Substitutions in a minibinder against a bacterial tetratricopeptide repeat-containing protein

The target is a bacterial tetratricopeptide repeat-containing protein: MNAELYLKKAVLQLAKGLEEKSIESLNKVLETGGDDQISLIKAHLIFAEYYIMKGDFPQAEEHLSYINNIYEESDEEFDDLLNDEFFEADMLLDIIERFRFLRK

The starting minibinder is: NPPELDENGQALYVDMIVNGETESLPMTPAEFEDFEAKLERALKNPRSYHLRRMYRRGLLRLRRQ

Backbone model:
């Protein structure tokens, strides 16, 4: 099963309220993603929301930083395909960092 | 010290529910305007699933007080 299929499975499981199973499927997305940055970025974004809601801001930041790094490294490669995901990730990361949730 | 007040003398906050508890972050008027514009863009787009989900569930709020 490739990363895109694991991602579709994770989304369906989340819609059914099967949160723990969805996380397992998202880990499979990360394991099988290879160069499928579209699937990887979408999975990282789901992880980020999950960890924000749990209060695990360091984990959320790791996922959001992955997305932000791809955005900064890309020269328009994904802009049309992932514009909304990059916008959302940037906003969530800004929330965490600007608002000092990650500081001790 | 309290946050910078808007033109109506109101303090501006972003509230987020984290693990069942409300966390409030004061903002300047400029920061609040920027955040409000970004949130509005996200809420208009059905592909902004996570922010829309957080907002609809009351987990993320804008507050003037």
């Amino acid at each position: 099963m490739n990363a895109e299929l694991y991602l579709k499975k994770a989304v369906l499981q989340l819609a059914k309220g099967l949160e723990e199973k969805s996380i397992e499927s998202l880990n499979k997305v990360l394991e099988t993603g290879g160069d499928d940055q579209i699937s990887l970025i979408k999975a990282h974004l789901i992880f980020a929301e999950y960890y924000i809601m749990k209060g695990d801001f360091p984990q959320a930041e790791e996922h959001l930083s992955y997305i932000n790094n791809i955005y900064e490294e890309s020269d328009e490669e994904f802009d049309d395909l992932l514009n909304d995901e990059f916008f959302e990730a940037d906003m969530l990361l800004d929330i965490i960092e600007r608002f000092r949730f990650l500081r001790k | 010290n309290p946050p910078e007040l808007d033109e109506n003398g109101q303090a501006l906050y972003v509230d987020m529910i984290v693990n069942g508890e409300t966390e409030s972050l004061p903002m300047t008027p400029a920061e609040f305007e920027d955040f409000e514009a970004k949130l509005e863009r996200a809420l208009k787009n059905p592909r902004s699933y996570h922010l829309r989900r957080m907002y609809r569930r009351g987990l993320l709020r804008l507050r003037r007080q």

All structures and binding outcomes here are computed predictions, and none has been checked by experiment.

1. R41M replaces an arginine in the binder's first helix that rests against target F87. The substitution appears inconsequential for predicted binding, so the starting design remains the parent, the best design so far. Methionine only grazes F87, while binder M27 and M54 pick up contacts elsewhere, which may offset the loss.

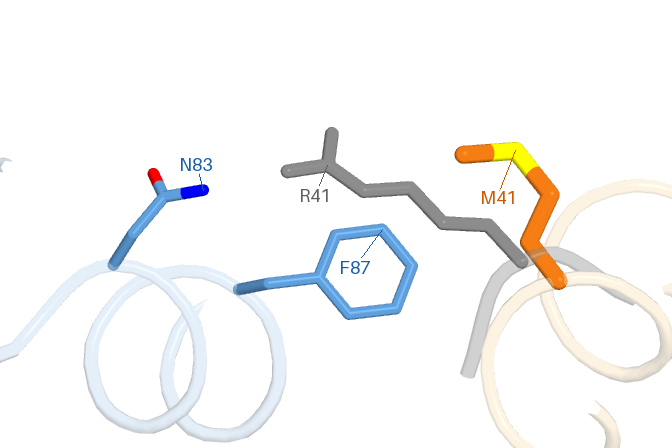
R41M near target N83 and F87, with the old side chain gray, the new one orange and target residues blue. Each close-up shows one of several predicted models, with close polar atoms joined by dashes; the text counts only contacts that most of the models share.

2. V14M, L39M and N45H change a first-strand valine on target F99, a first-helix leucine on target M91 and a loop asparagine hydrogen-bonded to target D84. Together they yield a binder predicted to be about equivalent to the parent, and are not kept. M14 reaches target I95 as well as F99, H45 keeps the hydrogen bond, and M39 nearly loses M91. Small gains and losses may cancel.

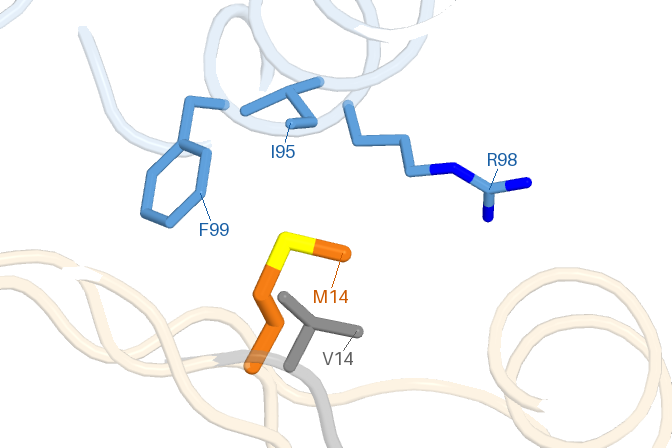
V14M with target I95, R98 and F99.

3. L51A shortens a second-helix leucine that sits against target E88, M91 and L92 and makes a backbone hydrogen bond to E88. Predicted affinity goes down, and the parent stays. There is no reliable pose to inspect, but alanine is probably too small to cover that largely nonpolar patch.

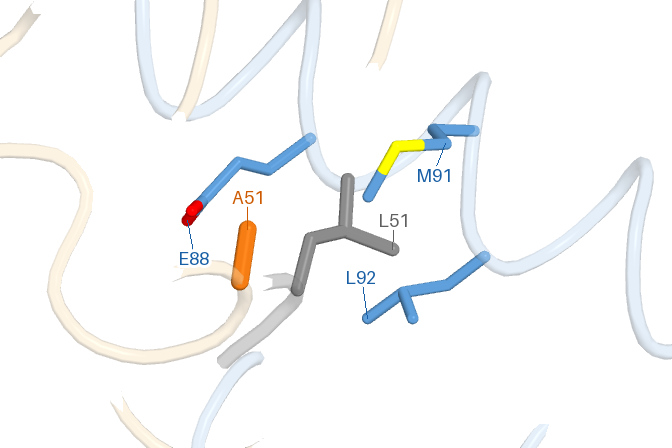
L51A with target E88, M91 and L92.

4. N19G removes the side chain of a loop residue whose backbone hydrogen-bonds to the backbone of target M53. In the modelled complex, the variant binds about as favorably as the parent and is set aside. Glycine makes only a glancing contact with M53, suggesting that the hydrogen bond contributes little.

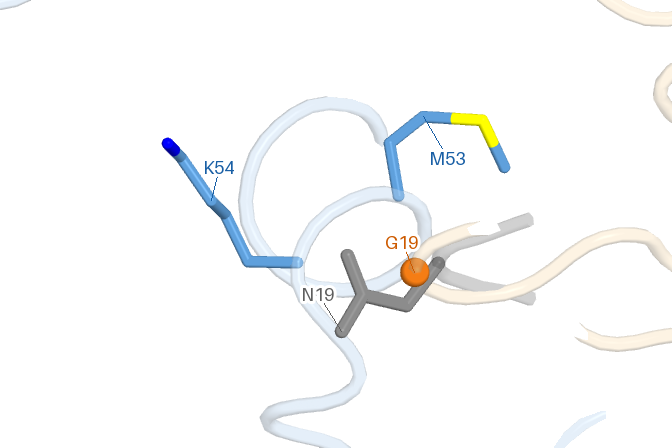
N19G beside target M53 and K54.

5. M27Y puts a tyrosine in the loop before the first helix, where methionine has no consistent contact with the target. With it included, the binder is expected to outbind the parent by a wide margin, and this design becomes the parent. Y27 lies against target R98 and hydrogen-bonds to both D94 and R98. The pose also shifts: the backbone of binder P26 bonds to R98, and binder K38 and R41 form salt bridges with target D90 and D84, respectively. Binder V18, N19 and N45 lose their earlier contacts. The ring likely anchors the new pose by giving the arginine a broad, rigid surface to lie on.

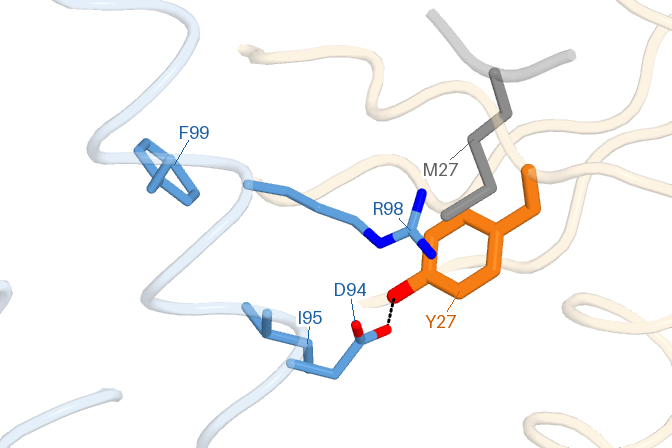
M27Y with target D94, I95, R98 and F99.

6. R47Q neutralizes an arginine in the loop between the helices, which touches target V11, K42 and I46 and forms a salt bridge with E85. The substitution appears beneficial to predicted binding and is carried forward. Glutamine still touches V11 and K42 but gives up I46 and the salt bridge. Removing a positive charge from beside K42 plausibly outweighs those losses.

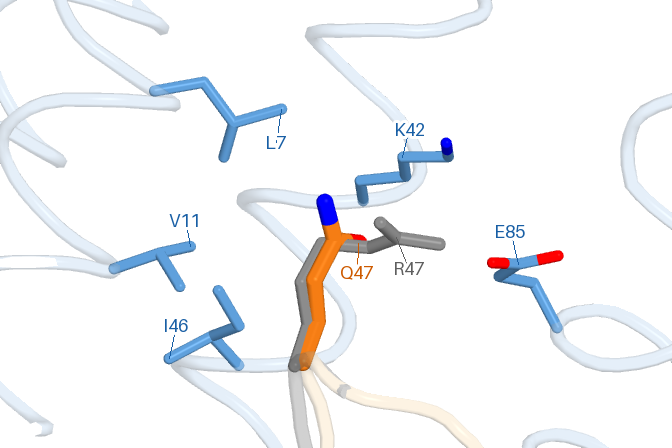
R47Q among target V11, K42, I46 and E85.

7. L25M, Y27V and K38R come together. In the parent, second-strand L25 contacts target I95, R98 and L102, Y27 holds target D94 and R98, and first-helix K38 meets target D90 and M91. The set yields a far looser predicted binder and is dropped. M25 contacts target R98, F99 and L102, and R38 pairs with both D90 and D94. However, V27 scarcely reaches R98, and binder P26 loses its hydrogen bond. Removing the tyrosine is the likeliest cause, though this design does not isolate it.

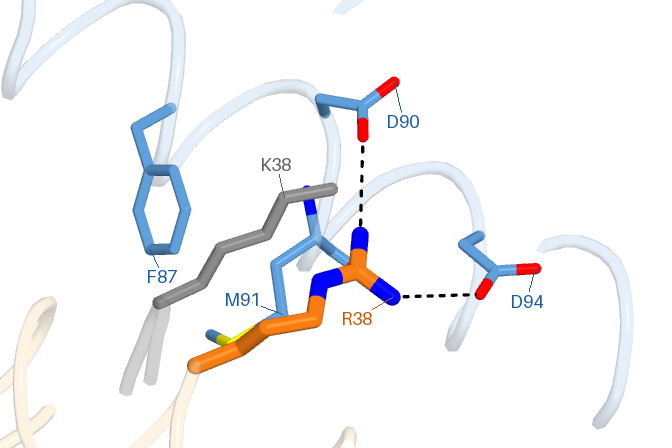
K38R with target F87, D90, M91 and D94.

8. L25N, Y27H and S48K alter the same leucine and tyrosine around target R98, plus a loop serine hydrogen-bonded to target E49 and E88. Predicted affinity falls sharply, so the parent is unchanged. No dependable pose emerges. Polar asparagine and the smaller histidine ring may both weaken packing around R98, but the lysine could share the blame.

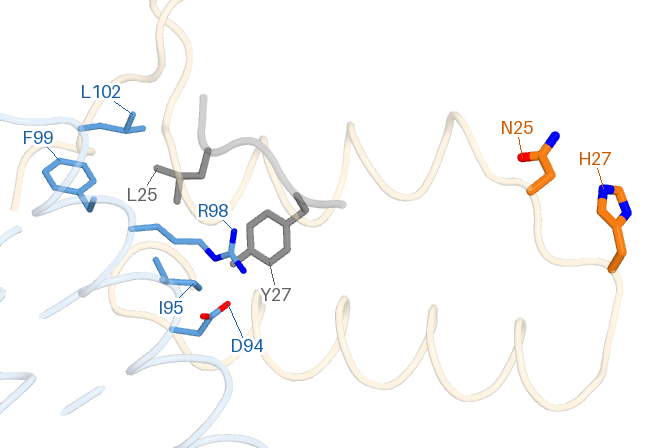
L25N and Y27H laid onto the parent's pose, near target D94, I95, R98 and L102.

9. M16L swaps a first-strand methionine lying against target I95 for a branched side chain of similar size. The modelled variant binds about as well as the parent and is not kept. Leucine contacts target F57 instead, apparently trading one hydrophobic contact for a comparable one.

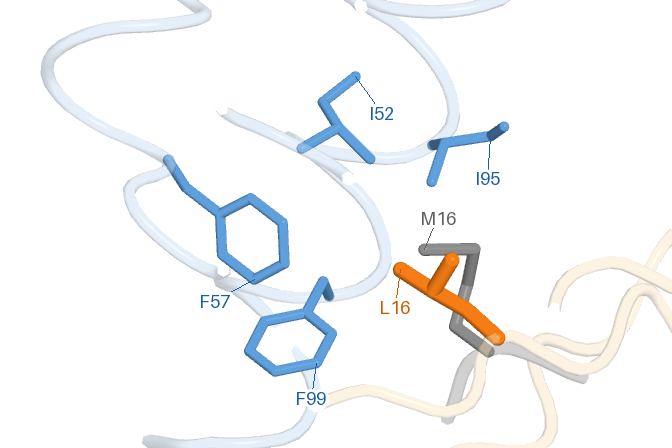
M16L among target I52, F57, I95 and F99.

10. E23A trims a second-strand glutamate that touches target F99 and forms a salt bridge with R103. With this substitution, the binder is expected to track the parent closely, and the parent stays. Alanine retains the F99 contact. The salt bridge seems dispensable, perhaps because water competes well for both charges.

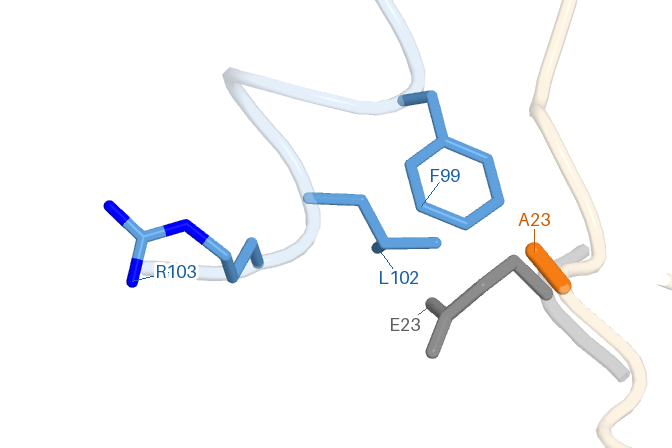
E23A with target F99, L102 and R103.

11. Y27T replaces only the loop tyrosine that engages target D94 and R98. It appears severely detrimental to predicted binding and is discarded. The variant cannot be placed reliably on the target. Threonine has a hydroxyl too, but presumably lacks the ring's reach and packing surface.

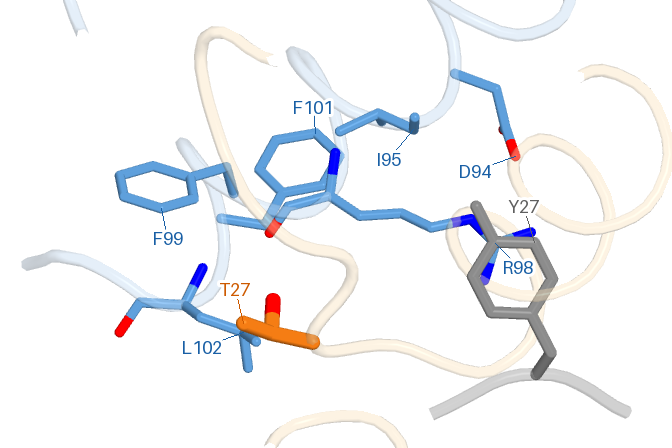
Y27T laid onto the parent's pose, near target D94, I95, R98 and F99.

12. R41K keeps the charge of the first-helix arginine, which now pairs with target D84 and leans on F87. It yields a binder predicted to be on a par with the parent and is not adopted. Lysine touches D84 without the salt bridge or the F87 contact, suggesting that neither is essential.

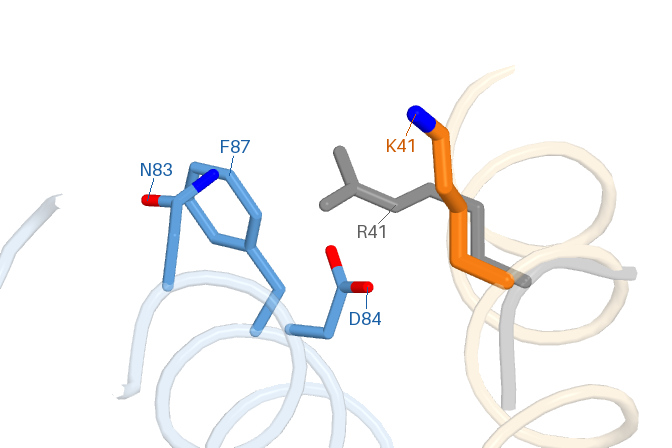
R41K with target N83, D84 and F87.

13. E23V, A42S and L51A change the glutamate at target F99 and R103, a first-helix alanine against target E88, and the leucine that now contacts target E49 through packing and a backbone hydrogen bond. Predicted affinity drops steeply, and none is kept. V23 stays on F99, S42 only brushes the target, and the backbone of A51 bonds to E88. Binder S48 and H50 also lose hydrogen bonds to E49. Design 3 makes L51A a suspect, although it had a different parent, and the other two substitutions may contribute.

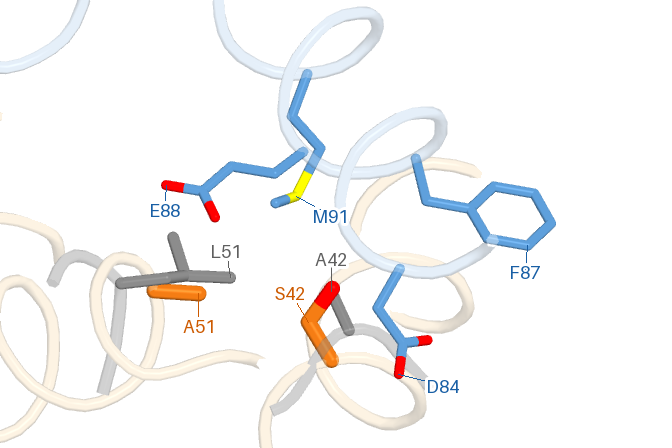
L51A and A42S near target D84, F87, E88 and M91, with the parent laid onto the new pose.

14. M16L, E23A and N45H combine changes to the methionine on target I95, the glutamate at target F99 and R103, and the loop asparagine now hydrogen-bonded to target E85. In the modelled complex, the variant binds more favorably than the parent and replaces it. L16 contacts target F57 and F99, A23 stays on F99, and H45 both touches and hydrogen-bonds to target D84. Binder Q47 gains target I46 and E85, while binder S48 loses its hydrogen bonds. All three substitutions appeared earlier in designs that changed little, so the gain may depend on the combination, or on N45H in the shifted pose.

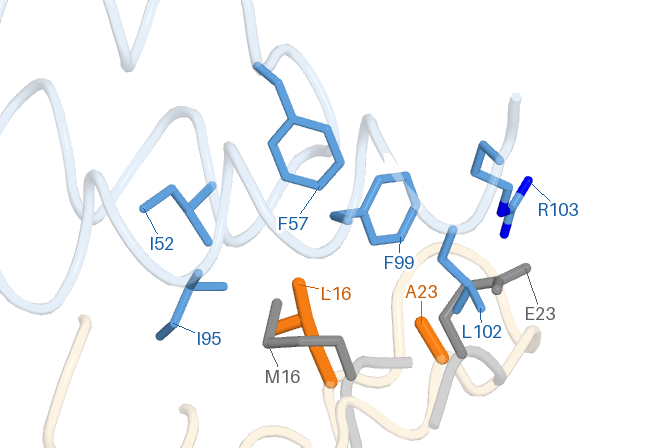
M16L and E23A with target F57, I95, F99 and R103.

15. L16V, L39A and R53M change the strand leucine on target F57 and F99, the helix leucine on target M91, and a second-helix arginine against target M53. With all three, the binder is expected to stay level with the parent, which is retained. V16 and the new methionine make only marginal contacts, while A39 still meets M91. Binder V18 takes up F57 and F99, possibly compensating for the shorter residue at 16.

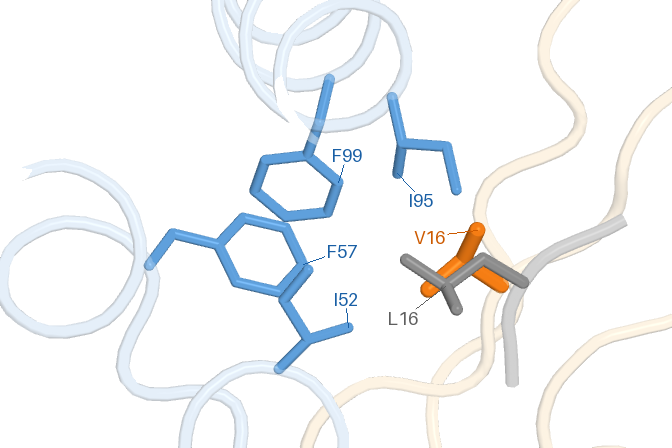
L16V among target I52, F57, I95 and F99.

16. Y27F, Q47R and H50Y alter the tyrosine at target D94 and R98, the glutamine at target K42, I46 and E85, and a second-helix histidine against target E49, Y50 and M53. The set appears to make little difference to predicted binding and is not carried forward. F27 still lies on R98 without the hydrogen bonds. R47 pairs with target E85 and E88, perhaps offsetting its proximity to K42, and binder Y50 extends to target L14, E19 and I46, hydrogen-bonding to E19. The ring at 27 may matter more than its hydroxyl, though gains elsewhere could mask a cost.

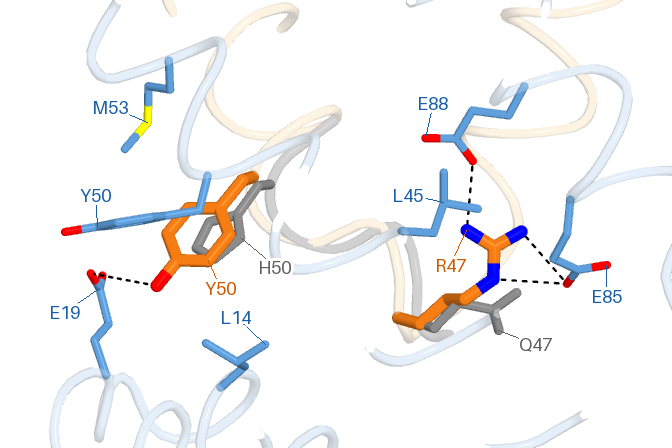
H50Y and Q47R with target L14, E19, Y50, M53, E85 and E88.

The best overall is design 14, which carries M16L, E23A, M27Y, N45H and R47Q and is predicted to bind far better than the start: NPPELDENGQALYVDLIVNGETASLPYTPAEFEDFEAKLERALKHPQSYHLRRMYRRGLLRLRRQ

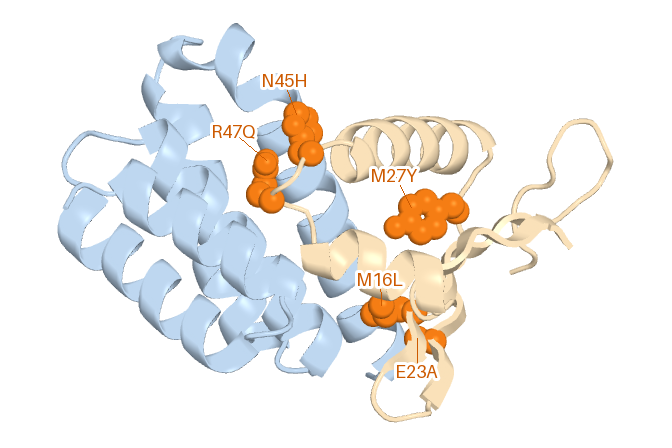
The final complex, with the target pale blue, the binder pale orange and side chains that differ from the start as orange spheres.

Against this target, the predictions most strongly favor a large aromatic ring at binder position 27, lying on target R98. Tyrosine is the best supported choice, and every design with valine, threonine or histidine there fares much worse than its parent. Nearby, binder P26 and E31 also hold R98, while binder L16, L25, F35 and L39 cover the hydrophobic surface of target F57, M91, I95 and F99.

The predictions also favor neutral glutamine at binder position 47, beside target K42, and a full-sized leucine at 51. Histidine at 45 suits target D84 in company with binder L16 and A23. Binder positions 16, 19, 23, 39 and 41 tolerate some change. Avoid shrinking 27 or 51, be wary of positive charge near target K42, and do not count on an extra salt bridge to replace the aromatic contact.